Q: The target is a Ricin B-like lectin from Clitocybe nebularis, and the binder is an 81-residue minibinder.
Target sequence: MSITPGTYNITNVAYTNRLIDLTGSNPAENTLIIGHHLNKTPSGYGNQQWTLVQLPHTTIYTMQAVNPQSYVRVRDDNLVDGAALVGSQQPTPVSIESAGNSGQFRIKIPNLGLALTLPSDANSTPIVLGEVDETSTNQLWAFESVSAV
Starting binder sequence: QKFSLKDAEKYIKIIIKDASKMSEDEFYDLIEKLLEFLEEFFEEPKTEEDKKEAAKLELKAIYLLIKLYENKKAKKEAKKQ
All structures here are computed, and every statement about binding is inferred from them; nothing has been measured. The first substitution is Y28->I, on helix 2 of the binder, which trades an aromatic side chain for a smaller aliphatic one. How does the mutant fare?

A: It ranks about level with the starting design, which remains the best design so far. Y28 packs against P56 and H57 of the target, and I28 rests on the same two residues. Both side chains offer a nonpolar surface, which may be all this spot requires.

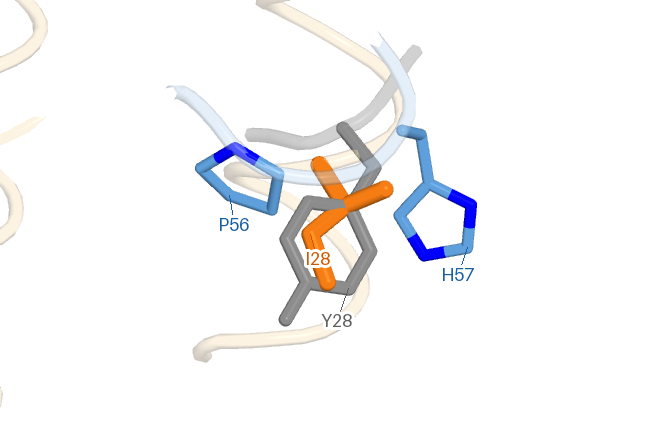
The Y28->I substitution beside target residues P56 and H57, with the old side chain in gray, the new one in orange and the target's residues in blue. Only one of the repeated predictions is pictured each time, with dashes for its possible hydrogen bonds; some don't hold up in repeat predictions, and the text doesn't count them.

Q: Next is A55->I, on helix 3. A very small side chain becomes a much bulkier one, still nonpolar. What happens?

A: This mutant ranks lower, so A55 stays. Alanine packs against the target's L112; isoleucine keeps that contact and adds one to L79. The extra greasy contact doesn't pay off in the prediction, perhaps because there is little room here for a larger side chain.

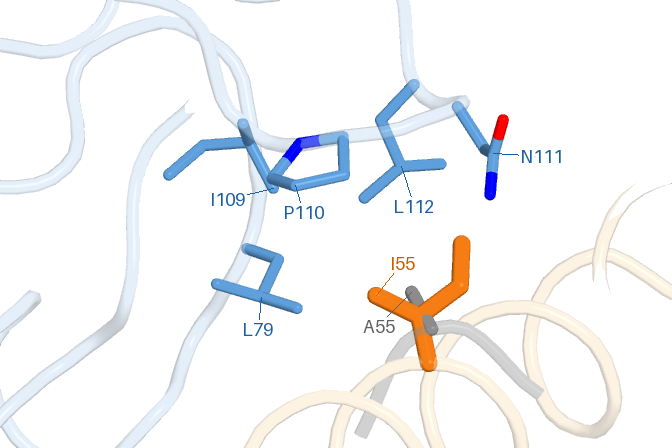
The A55->I substitution near target residues L79, I109, P110, N111 and L112.

Q: Back on helix 2, I31->F replaces an aliphatic side chain with a larger, aromatic one. Does the interface accept it?

A: The substitution is predicted to impair binding, and the starting design is still the one to beat. I31 packs against L55 and P56 of the target. For F31 the model finds no placement it can trust, so its new contacts can't be read. The bulk of the ring may be hard to fit, though that is only an inference.

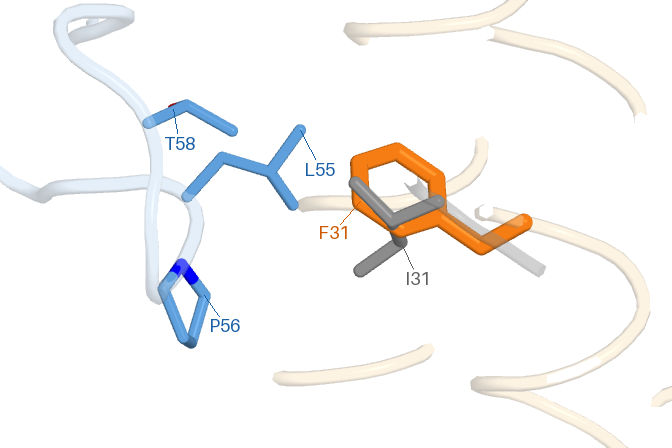
The I31->F substitution near target residues L55, P56 and T58.

Q: L59->N, on helix 3, swaps a greasy side chain for a polar one of similar size. What does the prediction say?

A: The mutant ranks lower and isn't carried forward. L59 packs against three nonpolar target residues, L79, P93 and P110, whereas N59 has no reliably predicted position. A polar amide is probably a poor match for such greasy surroundings.

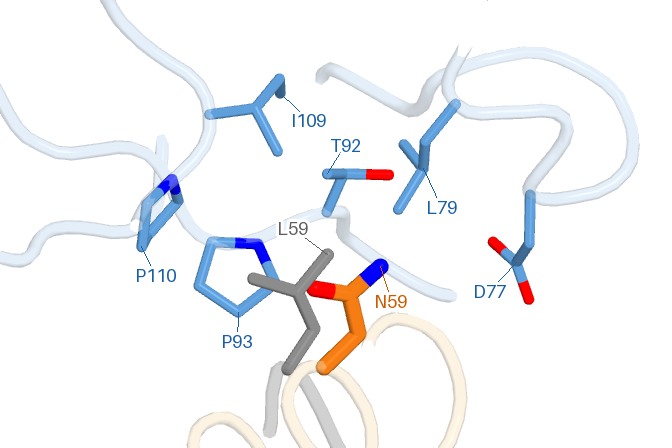
The L59->N substitution near target residues D77, L79, T92, P93, I109 and P110.

Q: E58->D, also on helix 3, keeps the negative charge but shortens the side chain. Is charge enough?

A: Apparently not: this mutant ranks far lower, and E58 is retained. The glutamate makes a hydrogen bond to N111 of the target. With aspartate, the model gives no dependable position from which to read a contact. The shorter side chain may fail to reach N111 as well.

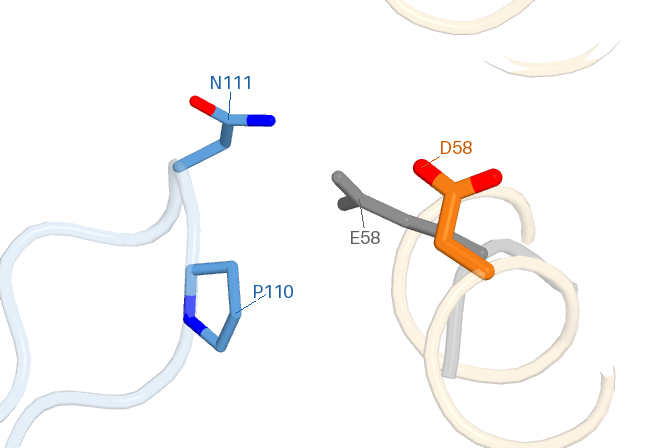
The E58->D substitution near target residues P110 and N111.

Q: I62->L, again on helix 3, exchanges two aliphatic side chains of equal size but different shape. Does so small a change register?

A: It does, and strongly: the mutant ranks far higher and becomes the best design so far. The residue's own contacts hardly explain this, since isoleucine and leucine both pack against I60 and P93 of the target. The differences lie in its neighbors, where binder K51 now packs on target L112, E58 on P110 and L65 on L55. Leucine's different shape may let the surrounding side chains settle more closely on the target.

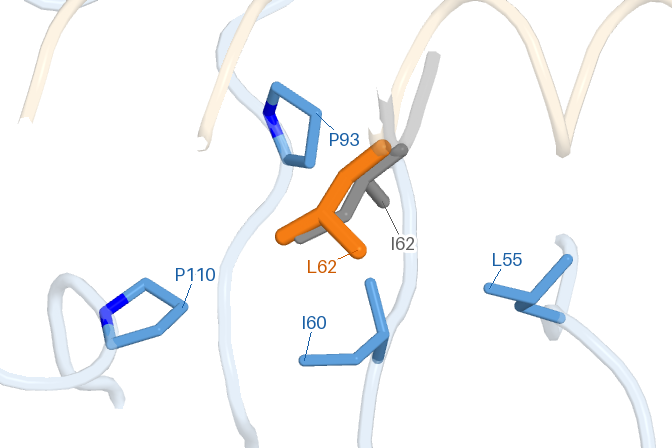
The I62->L substitution near target residues L55, I60, P93 and P110.

Q: With L62 in place, L59->Q puts another polar amide at position 59, this time on a longer side chain. Does the added length help?

A: No, the mutant ranks far lower than the L62 design. L59 packs firmly on L79, P93 and P110, while Q59 makes only light contact with L79, T92 and P93. Binder I66 gains a contact with T62, but Y28 loses P56 and H57, and I31 loses L55. As with asparagine, the likeliest problem is polarity in a nonpolar setting.

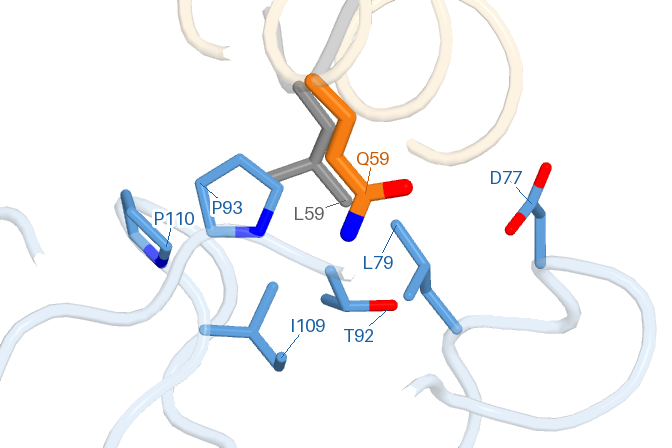
The L59->Q substitution near target residues D77, L79, T92, P93, I109 and P110.

Q: Y69->L, on helix 3, removes an aromatic ring and leaves an aliphatic side chain. Can leucine stand in for tyrosine?

A: The prediction is strongly against it, with the mutant ranking far lower. L69 still packs on the target's P56, just as Y69 does, so the loss shows up elsewhere: Y28 no longer packs on P56 and H57, and I31 no longer packs on L55. K56 does pick up L79. Tyrosine's larger, aromatic side chain may help hold this end of the interface together.

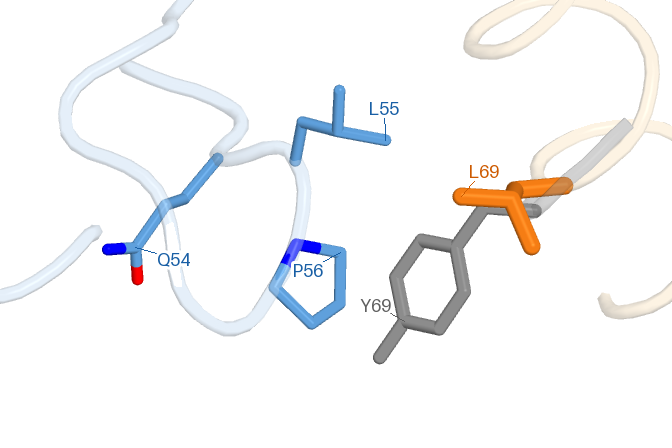
The Y69->L substitution near target residues Q54, L55 and P56.

Q: L5->F lies on helix 1, where a larger aromatic side chain replaces leucine. What does it do?

A: It ranks far lower, even though neither L5 nor F5 has a steady contact with the target. The changes are at a distance: L35 loses T58, K51 loses L112 and E58 loses P110. Direct contacts can't account for the result. The bulkier ring may disturb the binder's own packing, but the prediction doesn't settle that.

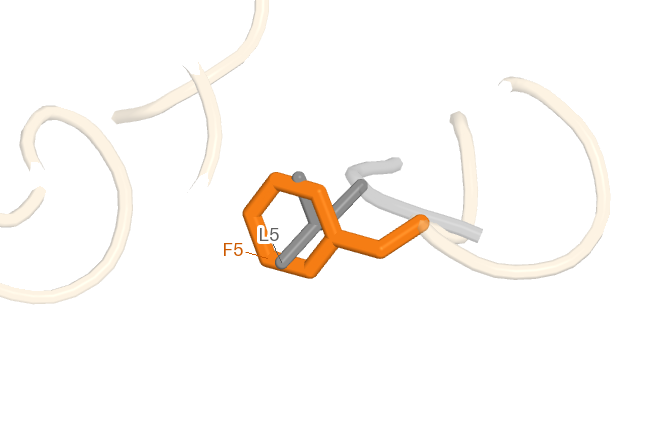
The L5->F substitution on helix 1, with no target residue close enough to be drawn.

Q: L65->M, on helix 3, swaps one nonpolar side chain for a more flexible one. Does the mutant hold its rank?

A: It slips below the best design so far, which is still the one with L62. Leucine and methionine both pack on the target's L55, and no other contact is seen to change. The contacts therefore leave the drop unexplained; methionine's greater flexibility is one possible cause.

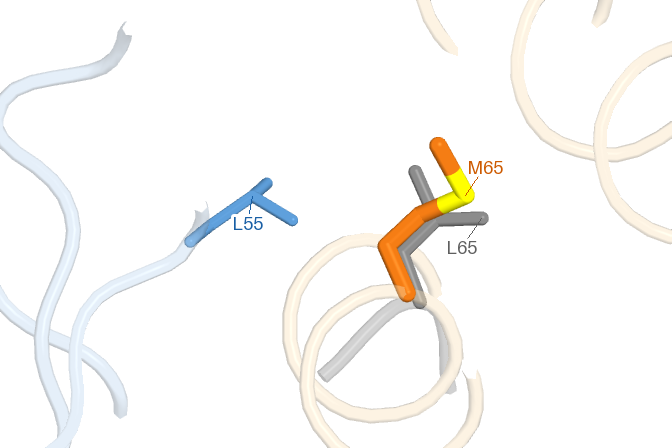
The L65->M substitution beside target residue L55.

Q: A55->L returns to position 55 with a different large aliphatic side chain, now alongside L62. Does leucine do any better than isoleucine did?

A: Leucine is also predicted to impair binding, and by a wide margin. Like isoleucine, it packs on both L79 and L112, where alanine packs on L112 alone. L62 gains P110, but I31 loses P56 and K51 loses L112. Two bulky side chains have now failed here, which fits the idea that the position favors a small one.

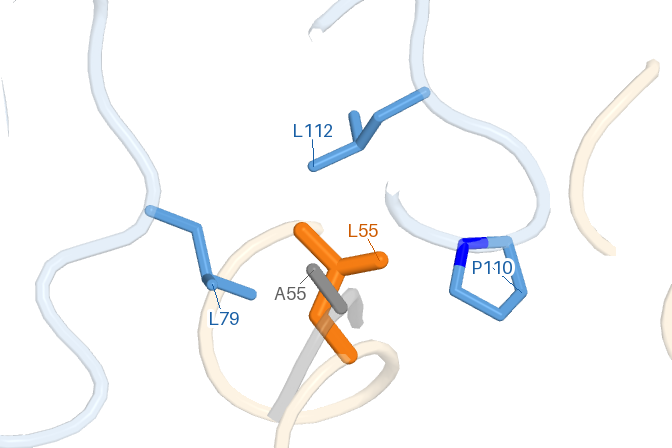
The A55->L substitution near target residues L79, P110 and L112.

Q: K56->D, on helix 3, reverses a side chain's charge from positive to negative. How does the target respond?

A: The mutant ranks lower, and K56 is kept. The lysine lies lightly against D77 and L79 of the target; the aspartate keeps only a light touch on D77. That places two negative charges near each other, a likely source of repulsion. Around it, L59 gains D77, L62 trades I60 for P110, and I66 gains T62, while I31 loses P56 and K51 loses L112.

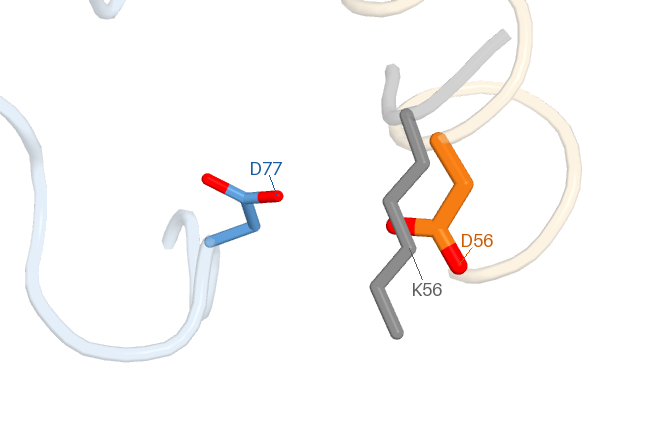
The K56->D substitution beside target residue D77.

Q: E70->V, on helix 3, replaces a charged side chain with a smaller nonpolar one. Does the charge matter?

A: Seemingly not much, as the ranking is essentially unchanged and the best design so far keeps E70. The glutamate packs on the target's V53, and the valine only grazes it. A nonpolar side chain might be expected to suit V53, but its shorter reach may cancel any benefit.

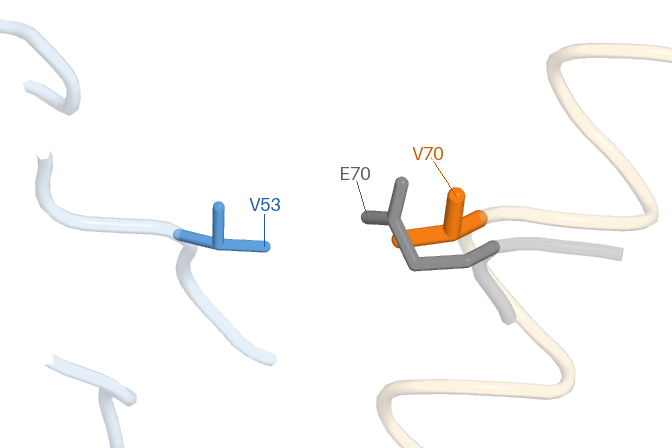
The E70->V substitution beside target residue V53.

Q: I31->L revisits position 31 on helix 2 with an aliphatic side chain of the same size as isoleucine. Is that close enough?

A: It isn't: this mutant ranks far lower. I31 packs on L55 and P56, but L31 keeps no steady contact with the target. Y28 also loses P56 and H57, and L35 loses T58, while I66 gains T62. Since leucine matches isoleucine in size and greasiness, neither property explains the loss; the difference in shape may.

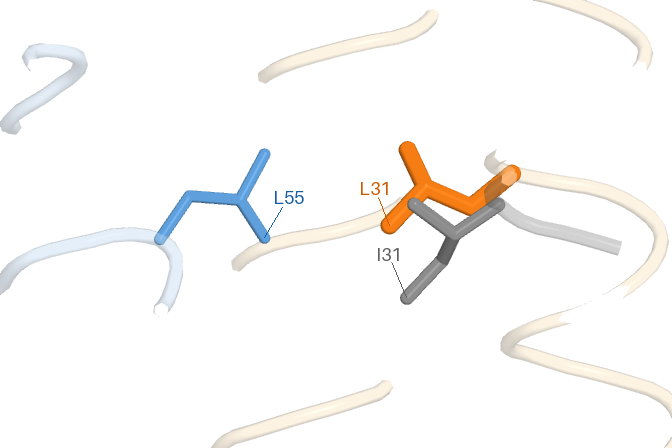
The I31->L substitution near target residue L55, with the old binder laid onto the new pose.

Q: K52->I, on helix 3, removes a positive charge and puts in an aliphatic side chain. What follows?

A: The mutant ranks higher, and with both L62 and I52 it is now the best design so far. K52 packs on the target's V80, whereas I52 makes lighter contacts spread over L79, V80 and L112. All three are nonpolar, so an uncharged, greasy side chain plausibly suits them better than lysine.

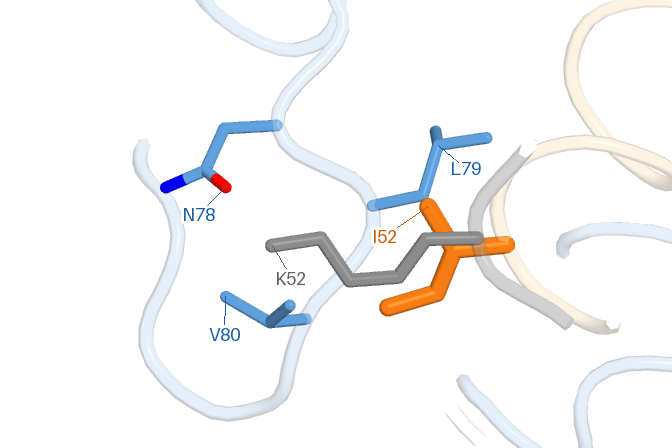
The K52->I substitution near target residues N78, L79 and V80.

Q: K56->M, made on this new best, removes the positive charge at position 56 without adding a negative one. Is a neutral side chain acceptable?

A: The prediction says it costs something, since the mutant ranks lower. M56 still packs on D77, as K56 does, but Y28 loses P56 and H57, and I31 loses L55. Losing a positive charge beside the negative D77 is a plausible reason, and it agrees with the result for aspartate.

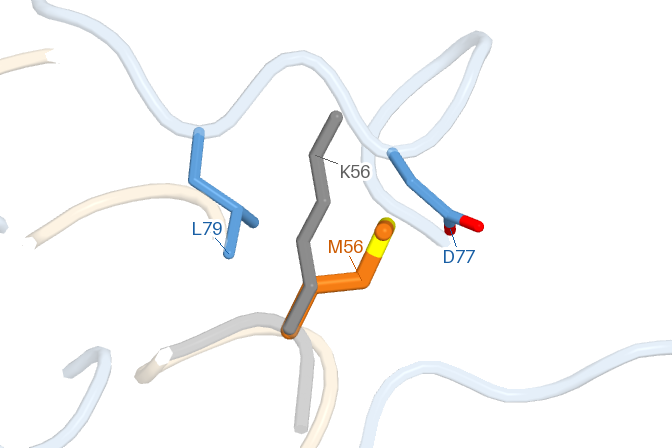
The K56->M substitution near target residues D77 and L79.

Q: Which design finishes on top, and what does it carry?

A: The best overall is the mutant with I62->L and K52->I, predicted to rank far above the starting design.
Final binder sequence: QKFSLKDAEKYIKIIIKDASKMSEDEFYDLIEKLLEFLEEFFEEPKTEEDKIEAAKLELKALYLLIKLYENKKAKKEAKKQ

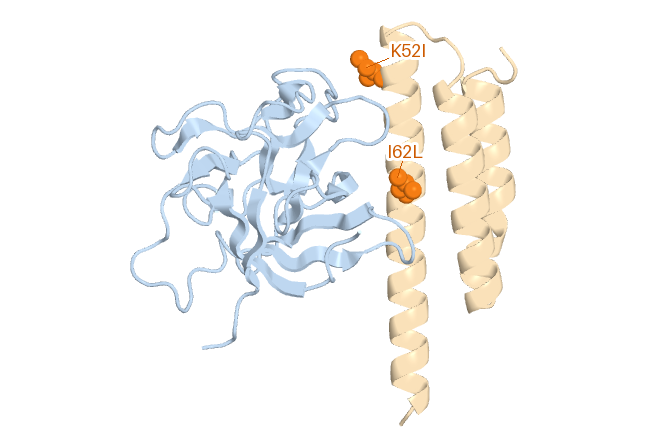
The whole final complex, with the target in pale blue, the binder in pale orange and the side chains that differ from the start as orange spheres.

Q: What, then, does this target want from a binder?

A: The predictions favor a largely nonpolar face built from helices 2 and 3. At its center, L59 meets L79, P93 and P110 and should stay greasy, as both polar amides rank lower. L62 and I52 are the favored changes, though L62's benefit appears mostly in neighboring contacts. Position 55, against L112, is best kept small. Position 31, against L55 and P56, favors isoleucine over both phenylalanine and leucine.

Polar and charged groups matter at particular points. E58 is favored for its length as well as its charge, given its hydrogen bond to N111, and K56 for its positive charge near D77. Y69 is worth keeping against P56, and L65 against L55, though the reason is less clear for L65. Positions 28 and 70 look more tolerant, each accepting the one substitution tried. The things to avoid are polar side chains at 59, bulk at 55 and negative charge at 56. L5 adds a caution: a residue that never touches the target can still matter.